# Nanobody substitutions against PurS

The target is phosphoribosylformylglycinamidine synthase subunit PurS, from the Terrabacteria group.

Target sequence: MEETFSVRVDVMLRQEINDPQGLAIANGLRELGYHEVSKVRAGKRIDLQLRAENAEDAITKADSMASSLLANLVIEDYSITLI

Starting nanobody, numbered sequentially along the chain: QVQLVESGGGSVQAGGSLRLSCAASGNISIIRTLGWFRQAPGKEREGVAALYTNNGNTYYADSVKGRFTVSLDNAKNTVYLQMNSLKPEDTALYYCAAARGTYDGPWAFLKIYDYWGQGTQVTVSA

Co-folded model of the target and the binder:
């Protein structure tokens, strides 16, 4: 019997990879007067629903989706949360 | 492709110590979780410890907390399992495993680990 699970996949650039969007955000915040900002990293939160037999099956399927499509493992990390 | 080779197993008396090593080679840049599992005869494979390579966070099975320590030597691409205060119930075939993501909570789900070593035997006599 399959149930519907909600899964969150967070995708971020690896720490050693330059993040131009994060840099632009940090610069913008400093121009607005938030001089306490030293570093900004930006990424993607991907919330999806999928059918699976149980929680482990849901995570396993989402892991396959993340490694196949949602993240580029050369430059990105992903983290999976069952929500 | 990632290859994992365990070593350091052997026989020891109860109360003794062993350090297992797992050398990783191949396309290791895609690995984000390194884990240790074990399987005693007639029992299911179970999680022992895991380490996330991005932040260094570690996780342990309750049965080994305080006795076992997982660590990573990035320069050698080698993960270690230091096993202290060994008990006869720690006797098992120990496996190194690797996963491409990190996971909030389920570090011990076998199916999230894509790469496995062939195992190294640990035998603890009374």
């Amino acid at each position: 019997m399959e149930e519907t699970f909600s899964v969150r996949v967070d995708v971020m650039l690896r720490q050693e990879i330059n993040d131009p969007q994060g840099l632009a955000i940090a610069n913008g915040l400093r121009e607005l007067g938030y001089h306490e900002v030293s570093k900004v990293r930006a990424g993607k939160r991907i919330d999806l629903q999928l059918r699976a037999e149980n929680a482990e099956d849901a995570i396993t399927k989402a892991d396959s989706m993340a490694s196949s499509l949602l993240a580029n493992l050369v430059i990105e990390d992903y983290s999976i949360t069952l929500i | 492709q990632v290859q994992l080779v365990e070593s350091g197993g052997g026989s020891v008396q109860a109360g003794g110590s062993l350090r297992l090593s797992c050398a990783a080679s191949g396309n290791i840049s895609i690995i984000r979780t390194l884990g240790w599992f074990r399987q005693a005869p007639g029992k299911e494979r179970e999680g022992v410890a895991a380490l996330y390579t991005n932040n260094g966070n570690t996780y342990y099975a309750d049965s080994v907390k305080g006795r076992f320590t997982v660590s990573l030597d990035n320069a050698k691409n080698t993960v270690y399992l230091q096993m202290n205060s060994l008990k006869p119930e720690d006797t098992a075939l120990y496996y190194c495993a690797a996963a491409r993501g990190t996971y909030d909570g389920p570090w011990a789900f076998l199916k999230i680990y894509d790469y496995w070593g062939q195992g190294t035997q640990v035998t603890v006599s009374a």

Every structure and binding outcome here is a computer prediction, not a measurement.

## Asn54Tyr/Lys111Thr

Problem: What does Asn54Tyr in CDR2 do alongside Lys111Thr in CDR3?

Solution: Predicted binding is reduced. Thr111 keeps the lysine's packing against target Thr60 and adds hydrogen bonds to it and Glu56, while Tyr54 gives up a faint contact with target Asp77. These contacts do not explain the decline. The starting design remains the incumbent.

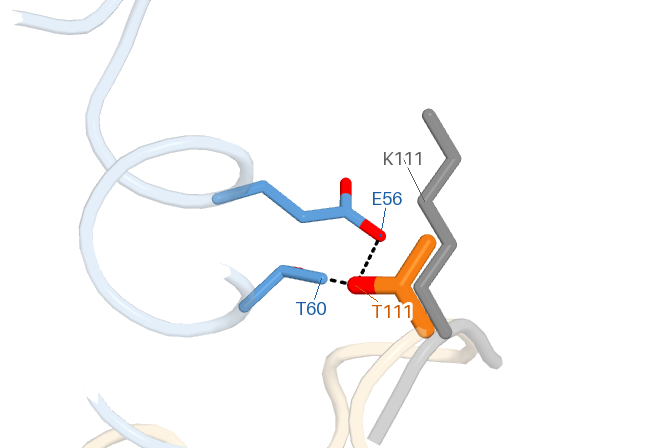
Lys111Thr beside target Glu56 and Thr60, with the old side chain gray, the new one orange and target residues blue. These views use one predicted model apiece and draw its polar contacts as dashes; a bond that most other predictions lack is treated as absent in the text.

## Gly101Trp/Tyr103Arg

Problem: How does CDR3 respond to Gly101Trp/Tyr103Arg?

Solution: Predicted binding is sharply reduced, and the candidate has no reliable placement. In the incumbent, Gly101 lies near target Asp63 and Tyr78, while Tyr103 hydrogen-bonds to Asp63 and rests against it and Ile80. Tryptophan may crowd the interface, or the aromatic ring at 103 may be missed.

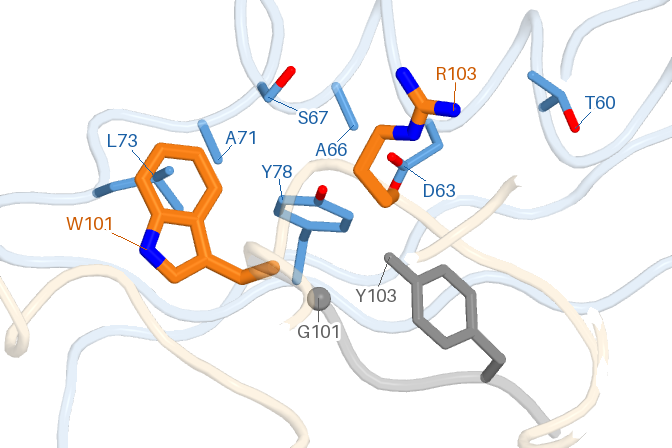
Gly101Trp and Tyr103Arg laid onto the earlier pose, near target Asp63, Ser67 and Tyr78.

## Pro106Phe

Problem: What happens with Pro106Phe alone in CDR3?

Solution: Predicted binding is improved. Proline touches target Ile59; phenylalanine keeps that contact and reaches Leu82. The larger ring probably covers more of this hydrophobic patch between helix and strand, outweighing the contact that binder Phe109 loses with Ile59. This candidate becomes the incumbent.

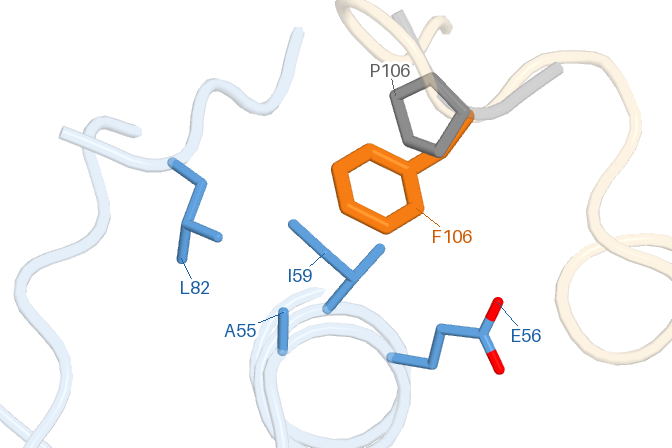
Pro106Phe with target Ala55, Glu56, Ile59 and Leu82.

## Gly101Asp/Phe109Leu

Problem: How does the CDR3 pair Gly101Asp/Phe109Leu fare?

Solution: The candidate shows greatly reduced predicted binding and no dependable pose. Previously, Gly101 grazes target Tyr78 and Phe109 lies against target Glu56. Aspartate adds bulk and charge where there was no side chain, a plausible problem, though the pair cannot be separated.

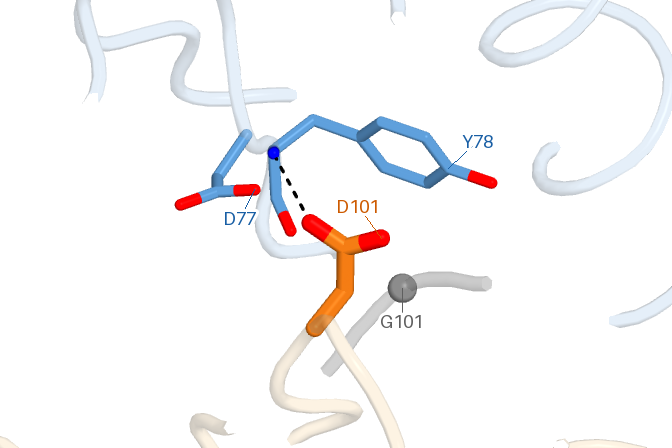
Gly101Asp near target Asp77 and Tyr78.

## Arg32Lys/Phe109Arg

Problem: What follows from Arg32Lys in CDR1 with Phe109Arg in CDR3?

Solution: Predicted binding is again heavily reduced, leaving the pose uncertain. The incumbent's Arg32 forms a salt bridge with target Asp77 and hydrogen-bonds to the backbone of Leu73 and Glu76. Arginine at 109 might seem suited to target Glu56, but it replaces hydrophobic packing. Either change could be responsible.

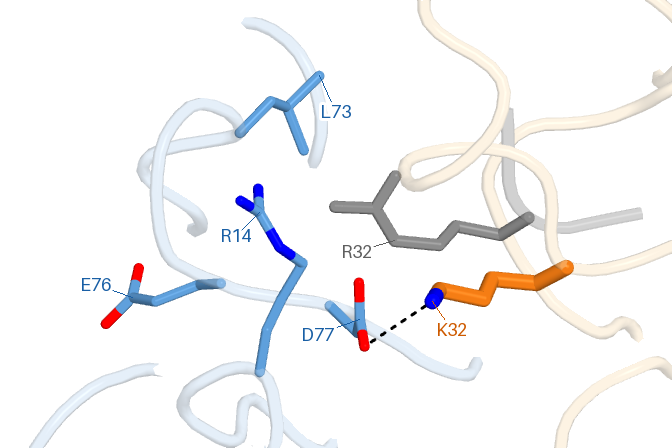
Arg32Lys with target Arg14, Leu73, Glu76 and Asp77.

## Ser29Gly/Arg32Lys

Problem: What is the effect of Ser29Gly/Arg32Lys, both in CDR1?

Solution: This pair leaves predicted binding reduced. Lys32 retains the salt bridge to target Asp77 but loses arginine's hydrogen bonds to the target backbone. Gly29, like serine, only brushes target Arg14, and binder Ile30 comes away from target Leu73. A more flexible CDR1 may sit less snugly.

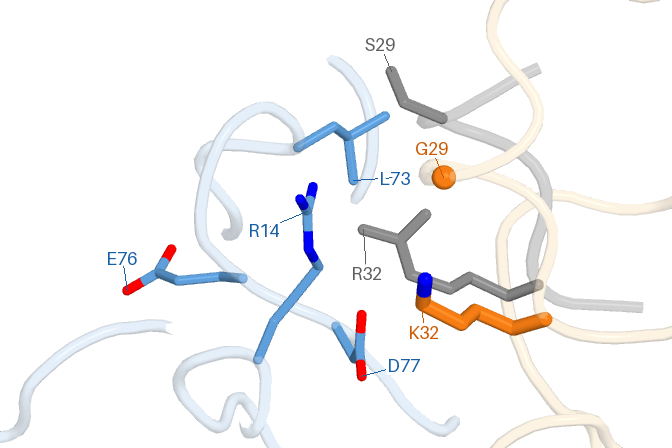
Ser29Gly and Arg32Lys near target Arg14, Leu73, Glu76 and Asp77.

## Ser29Gly/Phe106Pro

Problem: How does Ser29Gly combine with Phe106Pro, which restores the starting residue?

Solution: Predicted binding is reduced. Pro106 touches target Ile59 but not Leu82, while Gly29 stays peripheral. Binder Phe109 regains Ile59 and binder Thr102 adds a hydrogen bond to target Tyr78's backbone, apparently without compensating. This fits the earlier benefit of Phe106, although glycine may contribute.

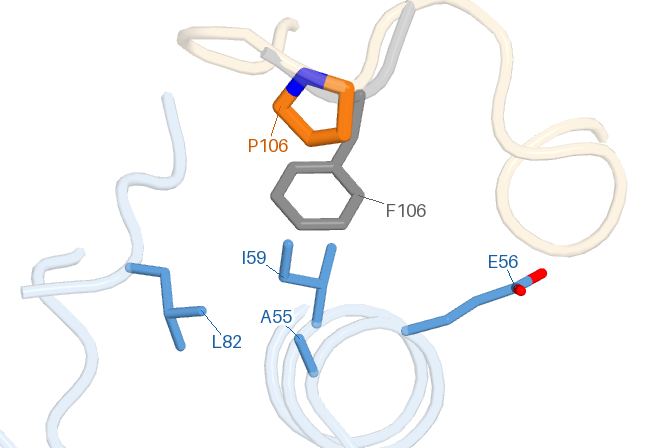
Phe106Pro with target Ala55, Glu56, Ile59 and Leu82.

## Arg100His/Phe109Leu

Problem: What does Arg100His/Phe109Leu do in CDR3?

Solution: Here predicted binding is improved. His100 keeps arginine's contact with target Leu73 and adds Tyr78, a setting that may suit a compact ring. Leu109 reaches target Ile59 as well as Glu56, and binder Lys111 settles against target Thr60. Neither substitution earns sole credit, and both enter the incumbent. Leu109's presence here also points toward Gly101Asp as the earlier liability.

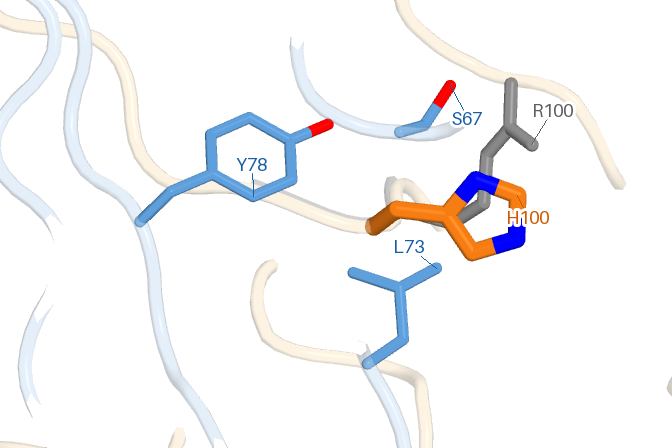
Arg100His with target Ser67, Leu73 and Tyr78.

## Tyr103Asn

Problem: What comes of Tyr103Asn alone in CDR3?

Solution: Predicted binding is strongly reduced. Asn103 touches target Ile59, but tyrosine's hydrogen bond to Asp63 and its packing against Asp63 and Ile80 disappear. Tyrosine seems suited to spanning helix and strand, offering a hydrogen-bond donor to the acid and a broad ring to the isoleucine.

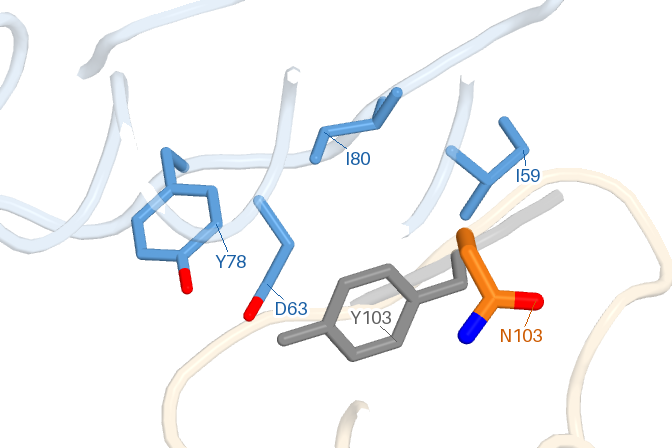
Tyr103Asn with target Ile59, Asp63, Tyr78 and Ile80.

## Arg32Lys/Leu109Phe

Problem: How does Arg32Lys fare with the reversion Leu109Phe?

Solution: The result is much reduced predicted binding. Lys32 preserves the salt bridge to target Asp77 but drops the hydrogen bond to Glu76's backbone. Phe109 keeps target Glu56 and loses Ile59, and binder Lys111 leaves target Thr60. With losses in both loops, the cause remains open.

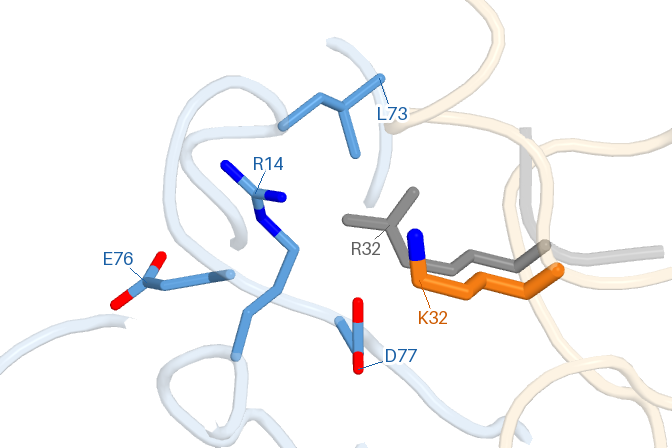
Arg32Lys with target Arg14, Leu73, Glu76 and Asp77.

## Ser29Val/Ile112Leu

Problem: What happens with Ser29Val in CDR1 and Ile112Leu in CDR3?

Solution: Predicted binding is improved. Leu112 keeps isoleucine's contact with target Asp63 and adds Ile59, although binder Leu109 loses Ile59. Val29 only skims target Arg14, Leu73 and now Val74. Binder His100 gains target Ser67, and binder Arg32 and Thr102 add hydrogen bonds to the target backbone. The pair may seat both loops more closely, and both substitutions join the incumbent.

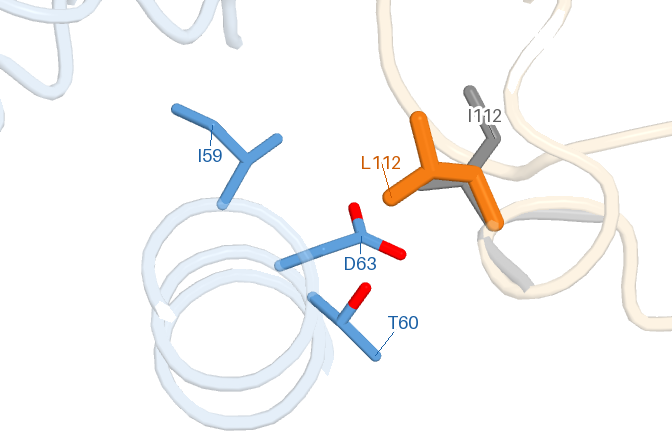
Ile112Leu with target Ile59, Thr60 and Asp63.

## Asn54Lys/Tyr103Arg

Problem: What does Asn54Lys/Tyr103Arg bring?

Solution: Predicted binding is greatly reduced. Arg103 forms a salt bridge with target Asp63, hydrogen-bonds to Tyr78 and touches Ile59, but abandons Ile80. Lys54 makes only glancing contacts, while binder Ile30 and Arg32 lose their hold on the target around Leu73. Charge pairing probably cannot replace tyrosine's fit, though Lys54 may share the blame.

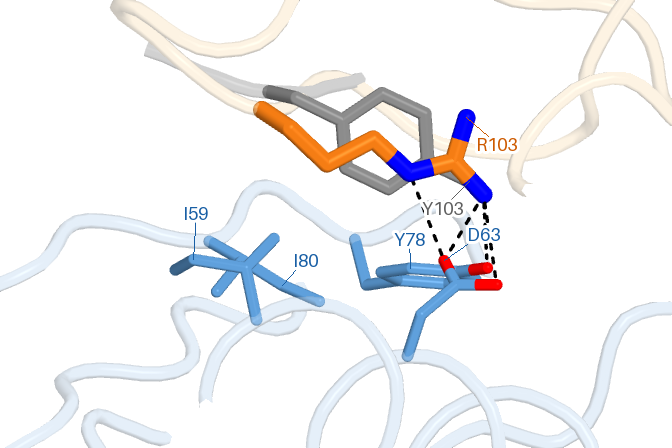
Tyr103Arg with target Ile59, Asp63, Tyr78 and Ile80.

## Gly101Ile/Phe106Asn

Problem: How does CDR3 respond to Gly101Ile/Phe106Asn?

Solution: No reliable pose emerges, and predicted binding is sharply reduced. In the incumbent, Gly101's backbone hydrogen-bonds to target Tyr78, and Phe106 covers target Glu56, Ile59 and Leu82. Isoleucine may obstruct that close approach, while polar asparagine seems a poor match for the hydrophobic patch.

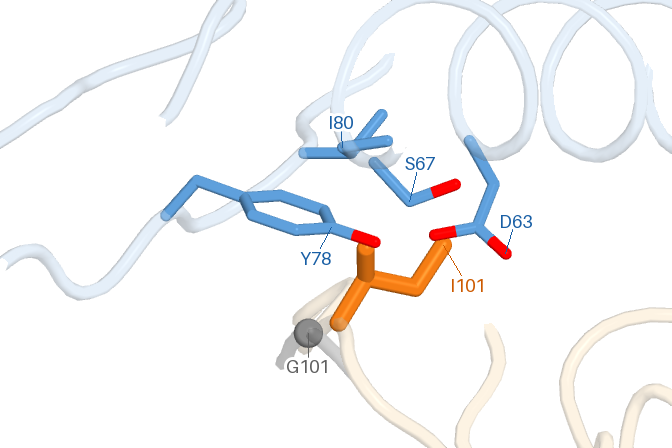
Gly101Ile laid onto the earlier pose, near target Asp63, Ser67, Tyr78 and Ile80.

## Arg32Ser

Problem: What is the effect of Arg32Ser alone in CDR1?

Solution: Predicted binding is essentially unchanged, so the incumbent stays. Ser32 only grazes target Asp77, giving up the salt bridge and the hydrogen bonds to the target backbone. Removing a positive charge near target Arg14 may offset those losses. Lost arginine contacts are therefore a doubtful explanation for the Arg32Lys candidates, which all kept that charge and carried another substitution.

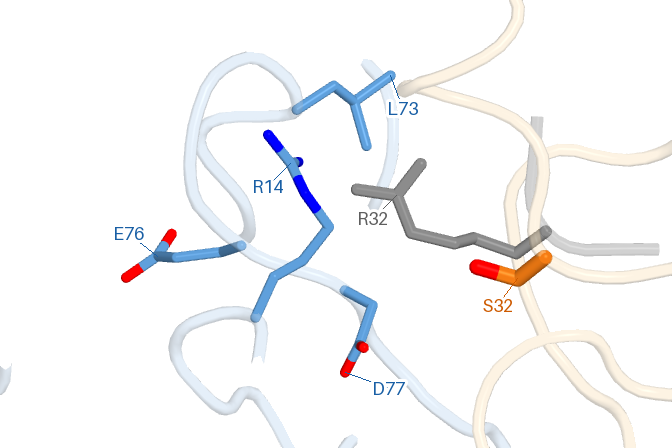
Arg32Ser with target Arg14, Leu73, Glu76 and Asp77.

## Asn54His/Leu109Ile

Problem: How does Asn54His/Leu109Ile fare?

Solution: Predicted binding is reduced. His54, like asparagine, hardly meets target Asp77. Ile109 adds target Ile59 to its contact with Glu56, but binder Phe106 loses Glu56 and binder Asp104 loses target Thr81. Isoleucine's branching near the backbone may shift its CDR3 neighbors, though its effect is not isolated.

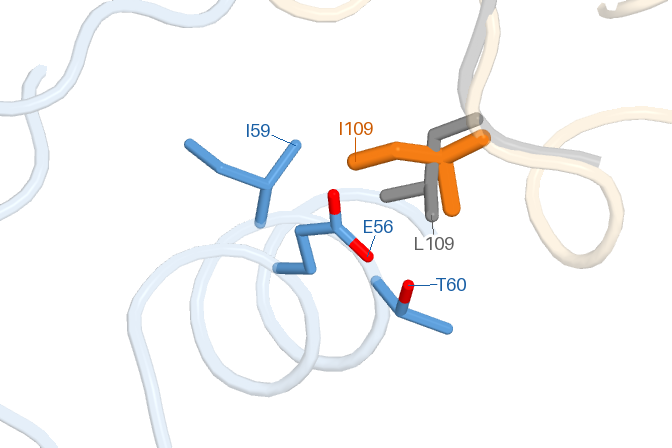
Leu109Ile with target Glu56, Ile59 and Thr60.

## Asn54Gln/Phe106Leu

Problem: What follows from Asn54Gln/Phe106Leu?

Solution: This candidate has strongly reduced predicted binding. Gln54 lies more firmly against target Asp77, but Leu106 keeps only Ile59, losing Glu56 and Leu82. Binder Thr102 loses its hydrogen bond to target Ser79, and binder Asp104 separates from target Ile80 and Thr81. The larger ring may help hold CDR3 against the target strand.

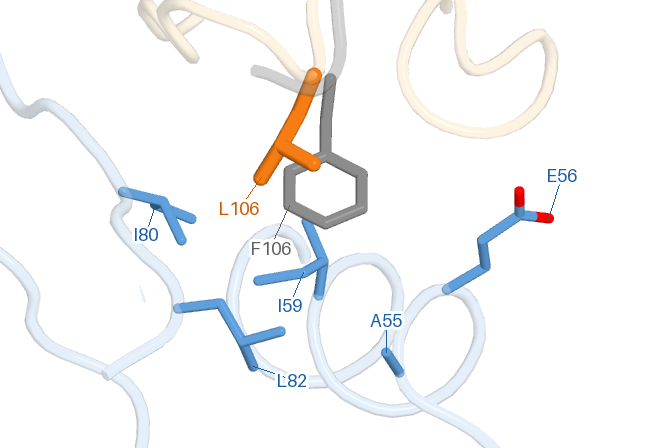
Phe106Leu with target Glu56, Ile59, Ile80 and Leu82.

## Leu34Val

Problem: What does Leu34Val do in CDR1?

Solution: Predicted binding stays about the same. Neither side chain touches the target consistently, which probably explains the tolerance. Binder Asn54 gains contact with target Asp77 without evident benefit, and the incumbent stays.

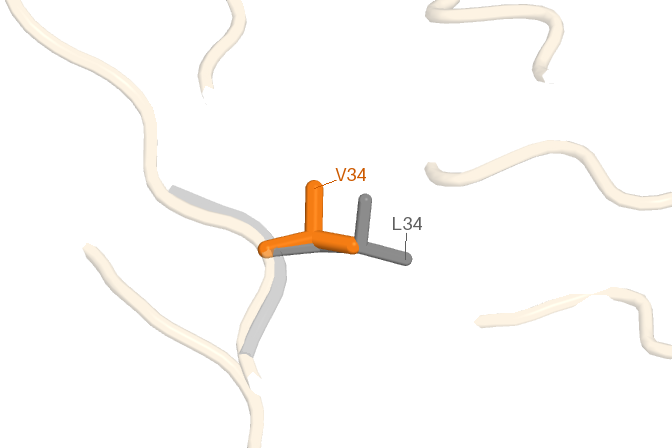
Leu34Val, with no target residue close enough to be drawn.

## The final design

The best design carries Ser29Val/Arg100His/Pro106Phe/Phe109Leu/Ile112Leu. Its modelled interface is confident, and predicted binding is greatly improved over the start.

Final sequence: QVQLVESGGGSVQAGGSLRLSCAASGNIVIIRTLGWFRQAPGKEREGVAALYTNNGNTYYADSVKGRFTVSLDNAKNTVYLQMNSLKPEDTALYYCAAAHGTYDGFWALLKLYDYWGQGTQVTVSA

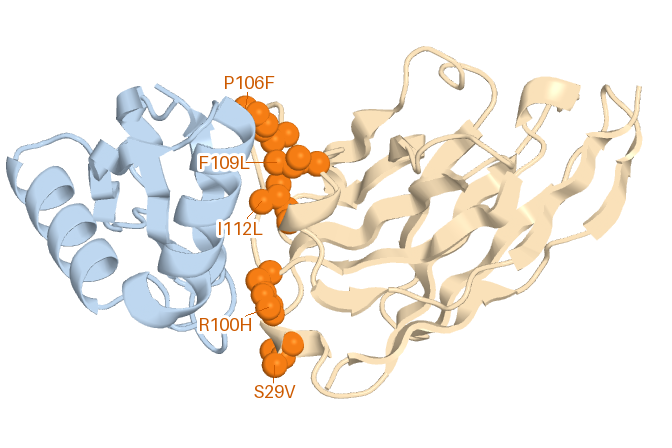
The final complex, with the target pale blue, the binder pale orange and side chains that differ from the start as orange spheres.

## What PurS wants from a binder

The predictions favor a CDR3 that pairs with the target strand: binder Thr102 makes backbone hydrogen bonds with target Tyr78 and Ile80, and binder Asp104 with Ile80. Beside them, the binder does best with glycine at 101, tyrosine at 103 to span target Asp63 and Ile80, and phenylalanine at 106 to cover target Ile59 and Leu82. Single substitutions support the choices at 103 and 106.

Around that core, the predictions favor binder His100 against target Ser67, Leu73 and Tyr78, leucines at 109 and 112 along the target helix, and valine at 29, although these all arrived in pairs. Binder Ile30 adds hydrophobic contact with target Leu73, whereas Arg32's salt bridge appears dispensable.

The predictions disfavor replacing Tyr103, shrinking residue 106 or adding a side chain at 101. Candidates with Gly29, Lys32 or a substitution at 54 also fare worse, but like those changed at 101, they always carry a second substitution. Extra polar contacts do not guarantee improved predicted binding; close backbone pairing flanked by well-fitted aromatic rings appears to matter more.